A tyrosine on a β-strand lay at the centre of this binding site, with a rim of arginines and lysines around it. The target was a protease complex subunit of the PrcB family from Actinomycetota, possibly a single domain of it, and its partner was a 66-residue minibinder. All structures and binding effects described here were computed, and none was measured.

Target sequence: MLTLLIAGRLVYTQVWGMGSERPIDWQDVTHRMGTIEFTRRVQGVYHSRASFERLVEATMPGRAPKPPPHDWAHDQIVVIALGPRSSTGYSLRILSVVERRRGIYVDAREKTPSLGESVTARVTYVYRLLSMPGKAKPVYVKLQGR

Starting binder sequence: MHVVIFASPDEEAVEEVAERLFNANPDLDIISHDGDMSLDDIPDGTAFLRWDEALDRWTLTLTRPA

Modelled complex:
């Protein structure tokens, strides 16, 4: 009896841990507006057009690209900006976006120029804008490749 | 002003505290990152989770209210 109860608790813990991950309906919407010149690291969650527009206006005063229509009543925008890079050849890839019990987990990877890759020496801005359902949960970004 | 409110070598332990903090303060944005982000660049009204190289621990840090 006691051994069965302990084994049942262990099975419950394993099933809970394994079954807590769910896919989420996310989209990369970076290309739906003009280039944003993030001069520093930015990582945040934006729940309204006003808060997102404040970010973009503060980033590019008087030159801010206009955000496209977005369903702010149901969706949030997650911004992941790595700041400037000194050349081409950098990019940010989103490997997965999943919902777990404690939060939404974004797995991303920065690609840096390959050894021997031909690049242009100029300032570039590496970022992604991710649209996803608004959840009452934290957003954790795990960045690989740096 | 930024305040480290919890630190642990175990990321899951810090995430548990972050979840409890969010449940108690649902207007607080909680984020994480693995990079060299200046504390001055983090928005007000945020709690953020990061690996702290100096402490060799995961930390959860509160910023000023929004």
């Amino acid at each position: 009896m006691l051994t069965l109860l302990i084994a049942g608790r262990l099975v419950y813990t394993q099933v809970w841990g394994m079954g807590s991950e769910r896919p989420i309906d996310w989209q990369d919407v970076t290309h739906r507006m003009g280039t944003i010149e993030f001069t520093r690291r930015v990582q945040g969650v934006y729940h309204s057009r006003a808060s997102f527009e404040r970010l973009v206006e503060a980033t590019m005063p008087g030159r801010a690209p206009k955000p496209p229509p977005h369903d702010w009543a149901h969706d949030q925008i997650v911004v992941i900006a790595l700041g400037p890079r000194s050349s081409t050849g950098y990019s940010l890839r989103i490997l997965s976006v999943v919902e777990r019990r404690r939060g939404i987990y974004v797995d991303a990877r920065e690609k840096t120029p390959s050894l021997g890759e031909s690049v242009t020496a100029r300032v570039t801005y590496v970022y992604r804008l991710l649209s996803m359902p608004g959840k009452a949960k934290p957003v954790y970004v795990k960045l690989q490749g740096r | 002003m930024h305040v480290v409110i919890f630190a642990s070598p175990d990321e899951e332990a810090v995430e548990e505290v972050a979840e409890r903090l969010f449940n108690a303060n649902p207007d607080l944005d909680i984020i994480s990152h693995d990079g060299d982000m200046s504390l001055d660049d983090i928005p007000d009204g945020t709690a953020f989770l990061r690996w702290d190289e100096a402490l060799d621990r995961w930390t959860l840090t509160l910023t000023r209210p929004a």

That tyrosine was Y140. In the starting model, the binder's second strand paired with the target strand carrying it, through I30 and S32. The binder's first helix lay across target residues Y105, R101, R102 and A136 to P138, while the loop after its second strand reached target R40 to Q43. Each new design was made from the best one so far, the incumbent, and compared with it.

## Design 1: F22H, H33Q and G35A

The variant carrying F22H, H33Q and G35A was predicted to engage the target far more strongly than the starting binder did. On the helix, H22 kept the phenylalanine's packing against target A136, K137 and P138 and added hydrogen bonds to the backbone of A136 and K137. In the loop, Q33 exchanged packing on target Q43 for a hydrogen bond to its backbone. A35 made no lasting contact, but its neighbours D34 and D36 gained packing and a salt bridge, respectively, with target R41. The credit could not yet be divided, and all three replacements passed into the new incumbent.

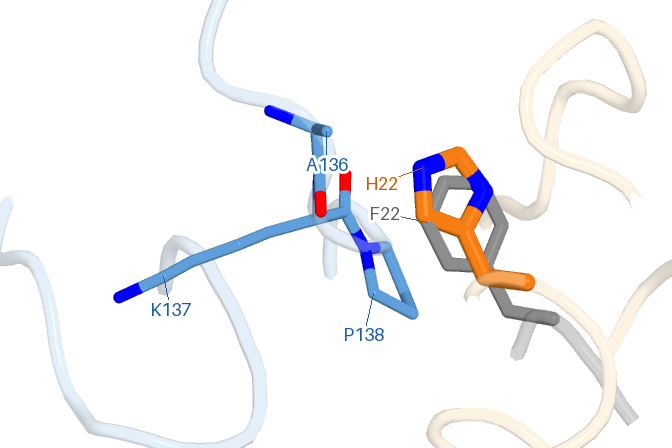
F22H beside target A136, K137 and P138, with the old side chain gray, the new one orange and target residues blue. Dashes in these pictures mark polar contacts in a single prediction; the text follows the consensus of the predictions, so the two can differ.

## Design 2: E15Y, E19Q and S32Y

Bearing E15Y, E19Q and S32Y, the binder was expected to bind far less strongly than the incumbent. No reliable pose emerged. E15 had hydrogen-bonded to target Y105, E19 had formed salt bridges with target R101 and R102, and S32 had sat against target Y140 within the strand pairing. The bulky tyrosines may have crowded the interface, but no single replacement could be blamed.

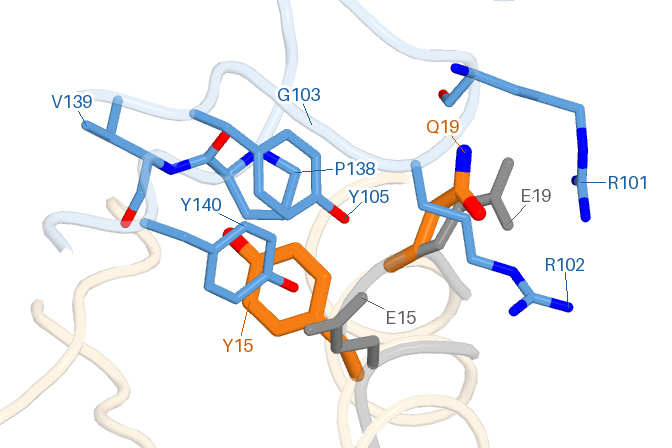
E15Y and E19Q laid onto the earlier pose, near target R101, R102, Y105 and Y140.

## Design 3: Q33E

With Q33E, the binder was a far weaker predicted hit than the incumbent. Glutamate matches glutamine in size but lacks the amide that can donate a hydrogen bond, which probably explains why the bond to the backbone of target Q43 vanished. The packing of binder D34 and the salt bridge of D36 with target R41 disappeared too.

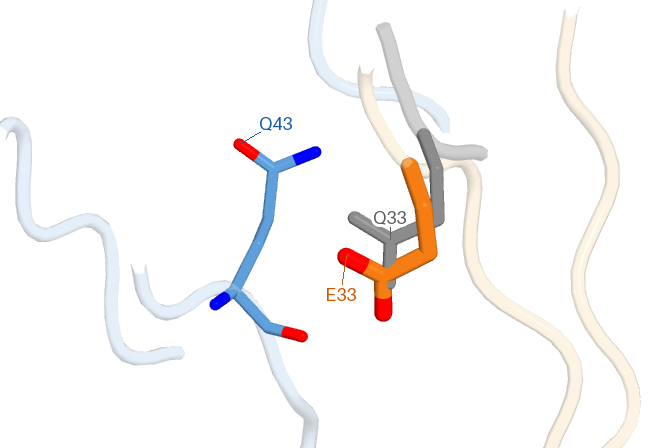
Q33E beside target Q43.

## Design 4: E19F

The E19F variant was predicted to engage the target far more strongly than the incumbent did. The helix gave up the salt bridges from E19 to target R101 and R102, and the phenyl ring packed against both. Arginine offers a flat guanidinium group and an aliphatic stem, each a plausible partner for an aromatic ring. Nearby, binder E16 gained a salt bridge with R101, while E15 gained packing on R102 and a backbone hydrogen bond with target Y140. The helix had apparently seated better, and this design became the incumbent.

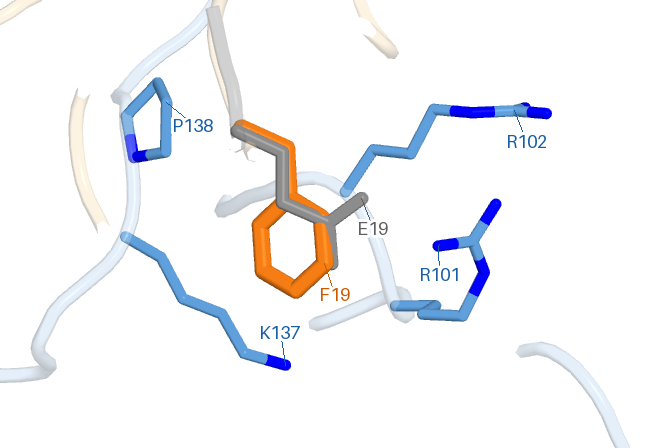
E19F near target R101, R102, K137 and P138.

## Design 5: H22F

Bearing the reversion H22F, the binder was modelled as binding far less strongly. Phenylalanine still packed on target A136, K137 and P138, but could not hydrogen-bond to the A136 backbone. Binder E15 also lost its new contacts with target R102 and Y140, although M37 gained packing on target Q43. By isolating one replacement from the first design, this comparison suggested that the polar ring of histidine mattered beyond filling space.

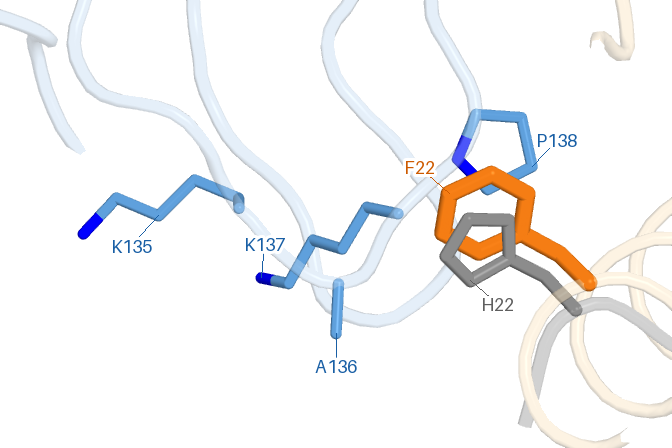
H22F beside target K135, A136, K137 and P138.

## Design 6: E12A, E16M and L49F

With E12A, E16M and L49F, the binder was a far weaker computed hit than the incumbent. It could not be placed with confidence. E12 had only grazed target R102, but E16 had formed salt bridges with R101 and R102, and L49, on the third strand, had packed on target Y140. Lost charge or added bulk could have been responsible.

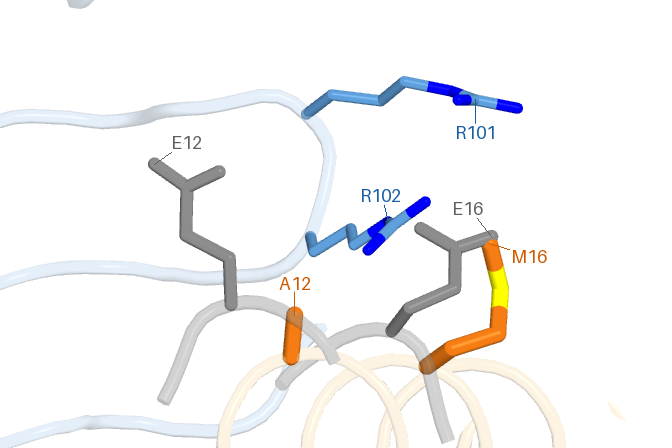
E16M and E12A near target R101 and R102.

## Design 7: E12Q, E15F and A18V

The variant with E12Q, E15F and A18V was predicted to engage the target far less strongly than the incumbent did. Its pose was unresolved. Phenylalanine could not reproduce the hydrogen bond from E15 to target Y105, and valine added branching where A18 had lightly brushed target P138 and Y140. Either might have unseated the helix, as might the loss of charge at binder position 12.

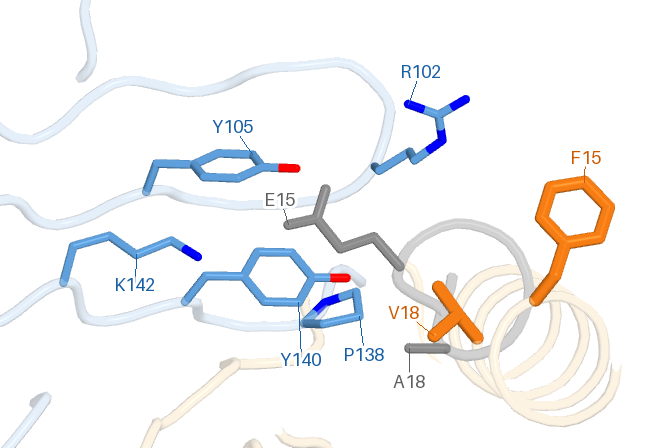
E15F and A18V laid onto the earlier pose, near target R102, Y105, P138 and Y140.

## Design 8: E11D, F19M and D36S

Bearing E11D, F19M and D36S, the binder was expected to bind far less strongly. No dependable complex was obtained. The replacements shortened the acid that paired with target K142, removed the ring from target R101 and R102, and neutralized a partner of target R41. Their separate costs remained unknown.

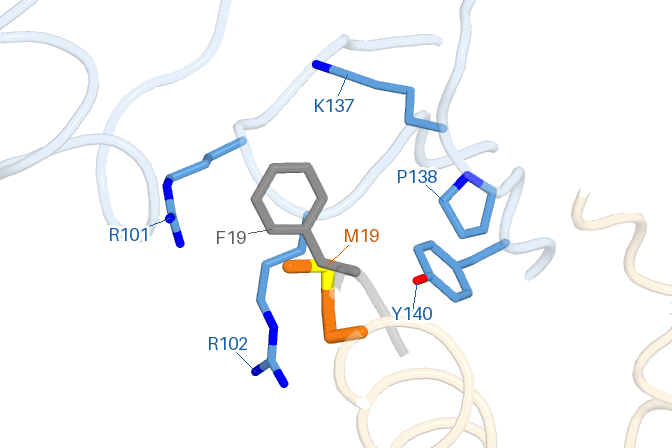
F19M near target R101, R102, P138 and Y140.

## Design 9: E16I, I31L and Q33L

With E16I, I31L and Q33L, the binder was a far weaker predicted hit than the incumbent. I16 packed on target R102 but formed no salt bridges. I31 had rested on target Q43, G44, V45 and V139, whereas L31 hardly reached that surface, perhaps because leucine branches farther from the backbone. L33 lost the hydrogen bond to Q43. Binder M37 gained packing on Q43, but E15 and F19 both lost contacts, so the changes spread beyond the replaced positions.

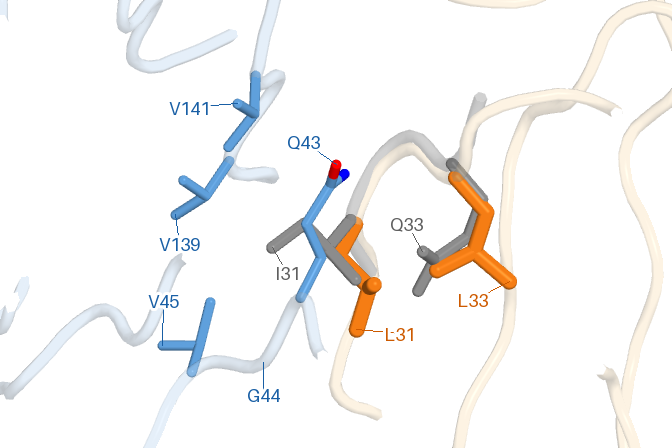
I31L and Q33L near target Q43, G44, V45 and V139.

## Design 10: E12R, A18R and Q33D

The variant with E12R, A18R and Q33D was computed to engage the target far less strongly than the incumbent did. It had no credible pose. The new arginines brought positive charge toward an already basic site, and R18 needed much more room beside target P138 and Y140 than alanine had. Aspartate also lacked the amide of Q33. Any of these could have contributed.

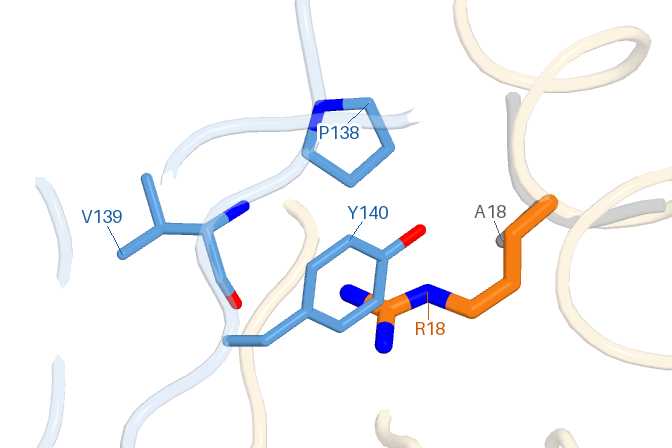
A18R laid onto the earlier pose, beside target P138, V139 and Y140.

## Design 11: M37E

Bearing M37E, the binder was predicted to bind far less strongly. An acid might seem well suited to target R41, yet E37 merely packed against it, as methionine had. Elsewhere, packing on target R102 passed from binder E15 to E16, and packing on target V45 from binder I31 to D29. These small shifts did not explain so large a loss.

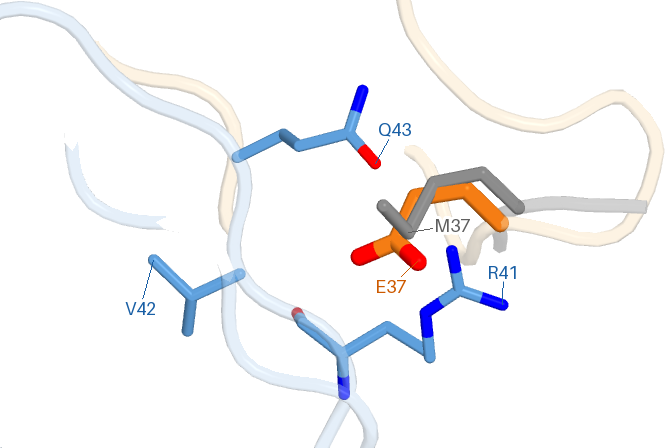
M37E near target R41, V42 and Q43.

## Design 12: E15Q, F19W and M37Q

With E15Q, F19W and M37Q, the binder was a far weaker modelled hit than the incumbent. Its placement was uncertain. The replacements removed a charge near target Y105 and R102, enlarged the ring against target R101 and R102, and put a polar group against target R41. Each looked modest, but the combination did not reveal which had mattered.

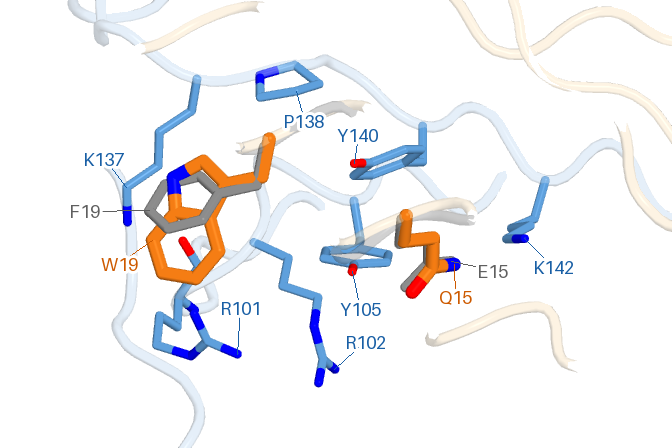
E15Q and F19W laid onto the earlier pose, near target R101, R102, Y105 and Y140.

## Design 13: Q33N

The Q33N variant was predicted to engage the target far less strongly than the incumbent did. Asparagine retained the amide but, one methylene shorter, lost the hydrogen bond to the backbone of target Q43. Binder I31 lost packing on target G44 and V139, and D36 its salt bridge with target R41. Together with Q33E, this implied that the position needed both the reach and the amide of glutamine.

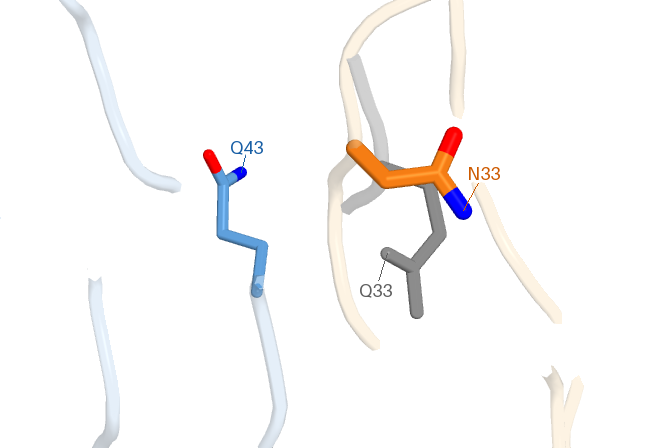
Q33N beside target Q43, with the old binder laid onto the new pose.

## Design 14: S32I

Bearing S32I, the binder was expected to bind far less strongly. This replacement alone left no trustworthy pose. Serine had packed on target Y140 and hydrogen-bonded with target Q43, V139 and V141. Isoleucine usually suits a strand, but here, like the earlier tyrosine, it probably brought too much bulk to a closely fitted, polar junction.

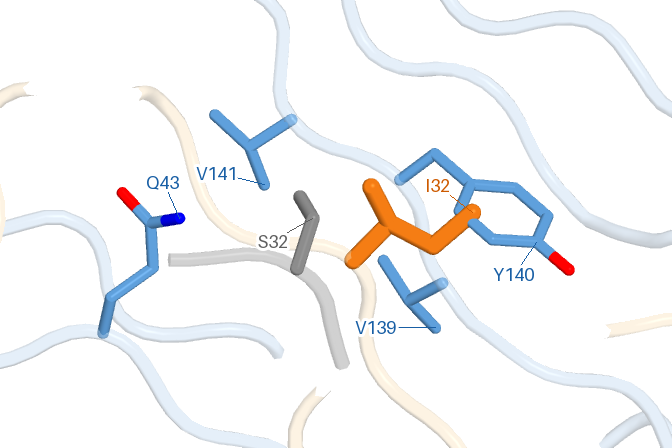
S32I laid onto the earlier pose, near target Q43, V139, Y140 and V141.

## Design 15: E16M

With E16M, the binder was a far weaker predicted hit than the incumbent. Methionine packed on target R102, but the salt bridges to R101 and R102 were gone. As in the design containing I16, binder F19 lost its packing on R101, and E15 its contacts with R102 and target Y140. The glutamate may therefore have held the arginines in place for its neighbours.

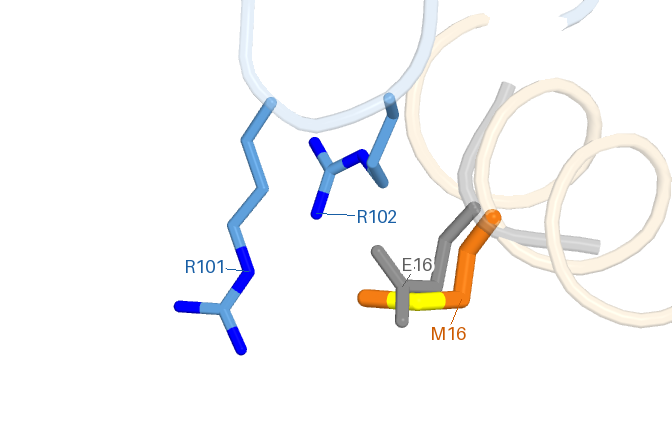
E16M beside target R101 and R102.

## Design 16: D34L

The D34L variant was computed to engage the target far less strongly than the incumbent did. Aspartate had packed against target R41 and formed a salt bridge with it, whereas leucine lay against target Q43 and V141. Binder A35 gained a backbone hydrogen bond with R41, but on the helix E15 and F19 lost contacts. The new hydrophobic packing apparently did not repay the lost ion pair.

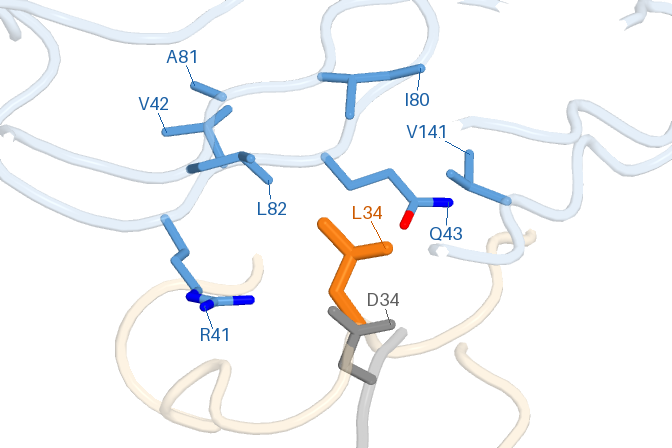
D34L near target R41, V42, Q43 and V141.

## What the target favored

The best design overall was design 4, which carried E19F, F22H, H33Q and G35A. It had a confidently modelled interface and was predicted to bind far more strongly than the starting binder.

Final binder sequence: MHVVIFASPDEEAVEEVAFRLHNANPDLDIISQDADMSLDDIPDGTAFLRWDEALDRWTLTLTRPA

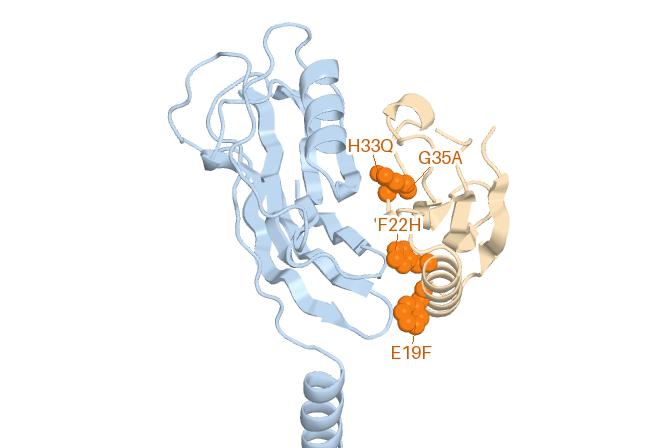
The final complex, with the target pale blue, the binder pale orange and side chains that differ from the start as orange spheres.

The predictions favored a binder strand, I30 to S32, paired with the target around V139 and Y140, with a small serine at position 32. Where the target offered backbone hydrogen bonds, they favored histidine at binder position 22, facing A136, and glutamine at 33, facing Q43. Target R101 and R102 were best met by a ring and an acid together, binder F19 and E16. At target R41, the preferred partners were the binder's acidic D34 and D36 and the methionine at 37.

Binder E11, E15, I31 and L49 also carried interface contacts, but were replaced only in combinations, so the case for keeping them was less direct. The same caution applied to keeping A18 small, and the value of A35 was never isolated. The predictions argued against bulk at position 32, a shorter or charged side chain at 33, loss of the polar ring at 22, an acid at 37, and hydrophobic replacements for the acids at 16 and 34.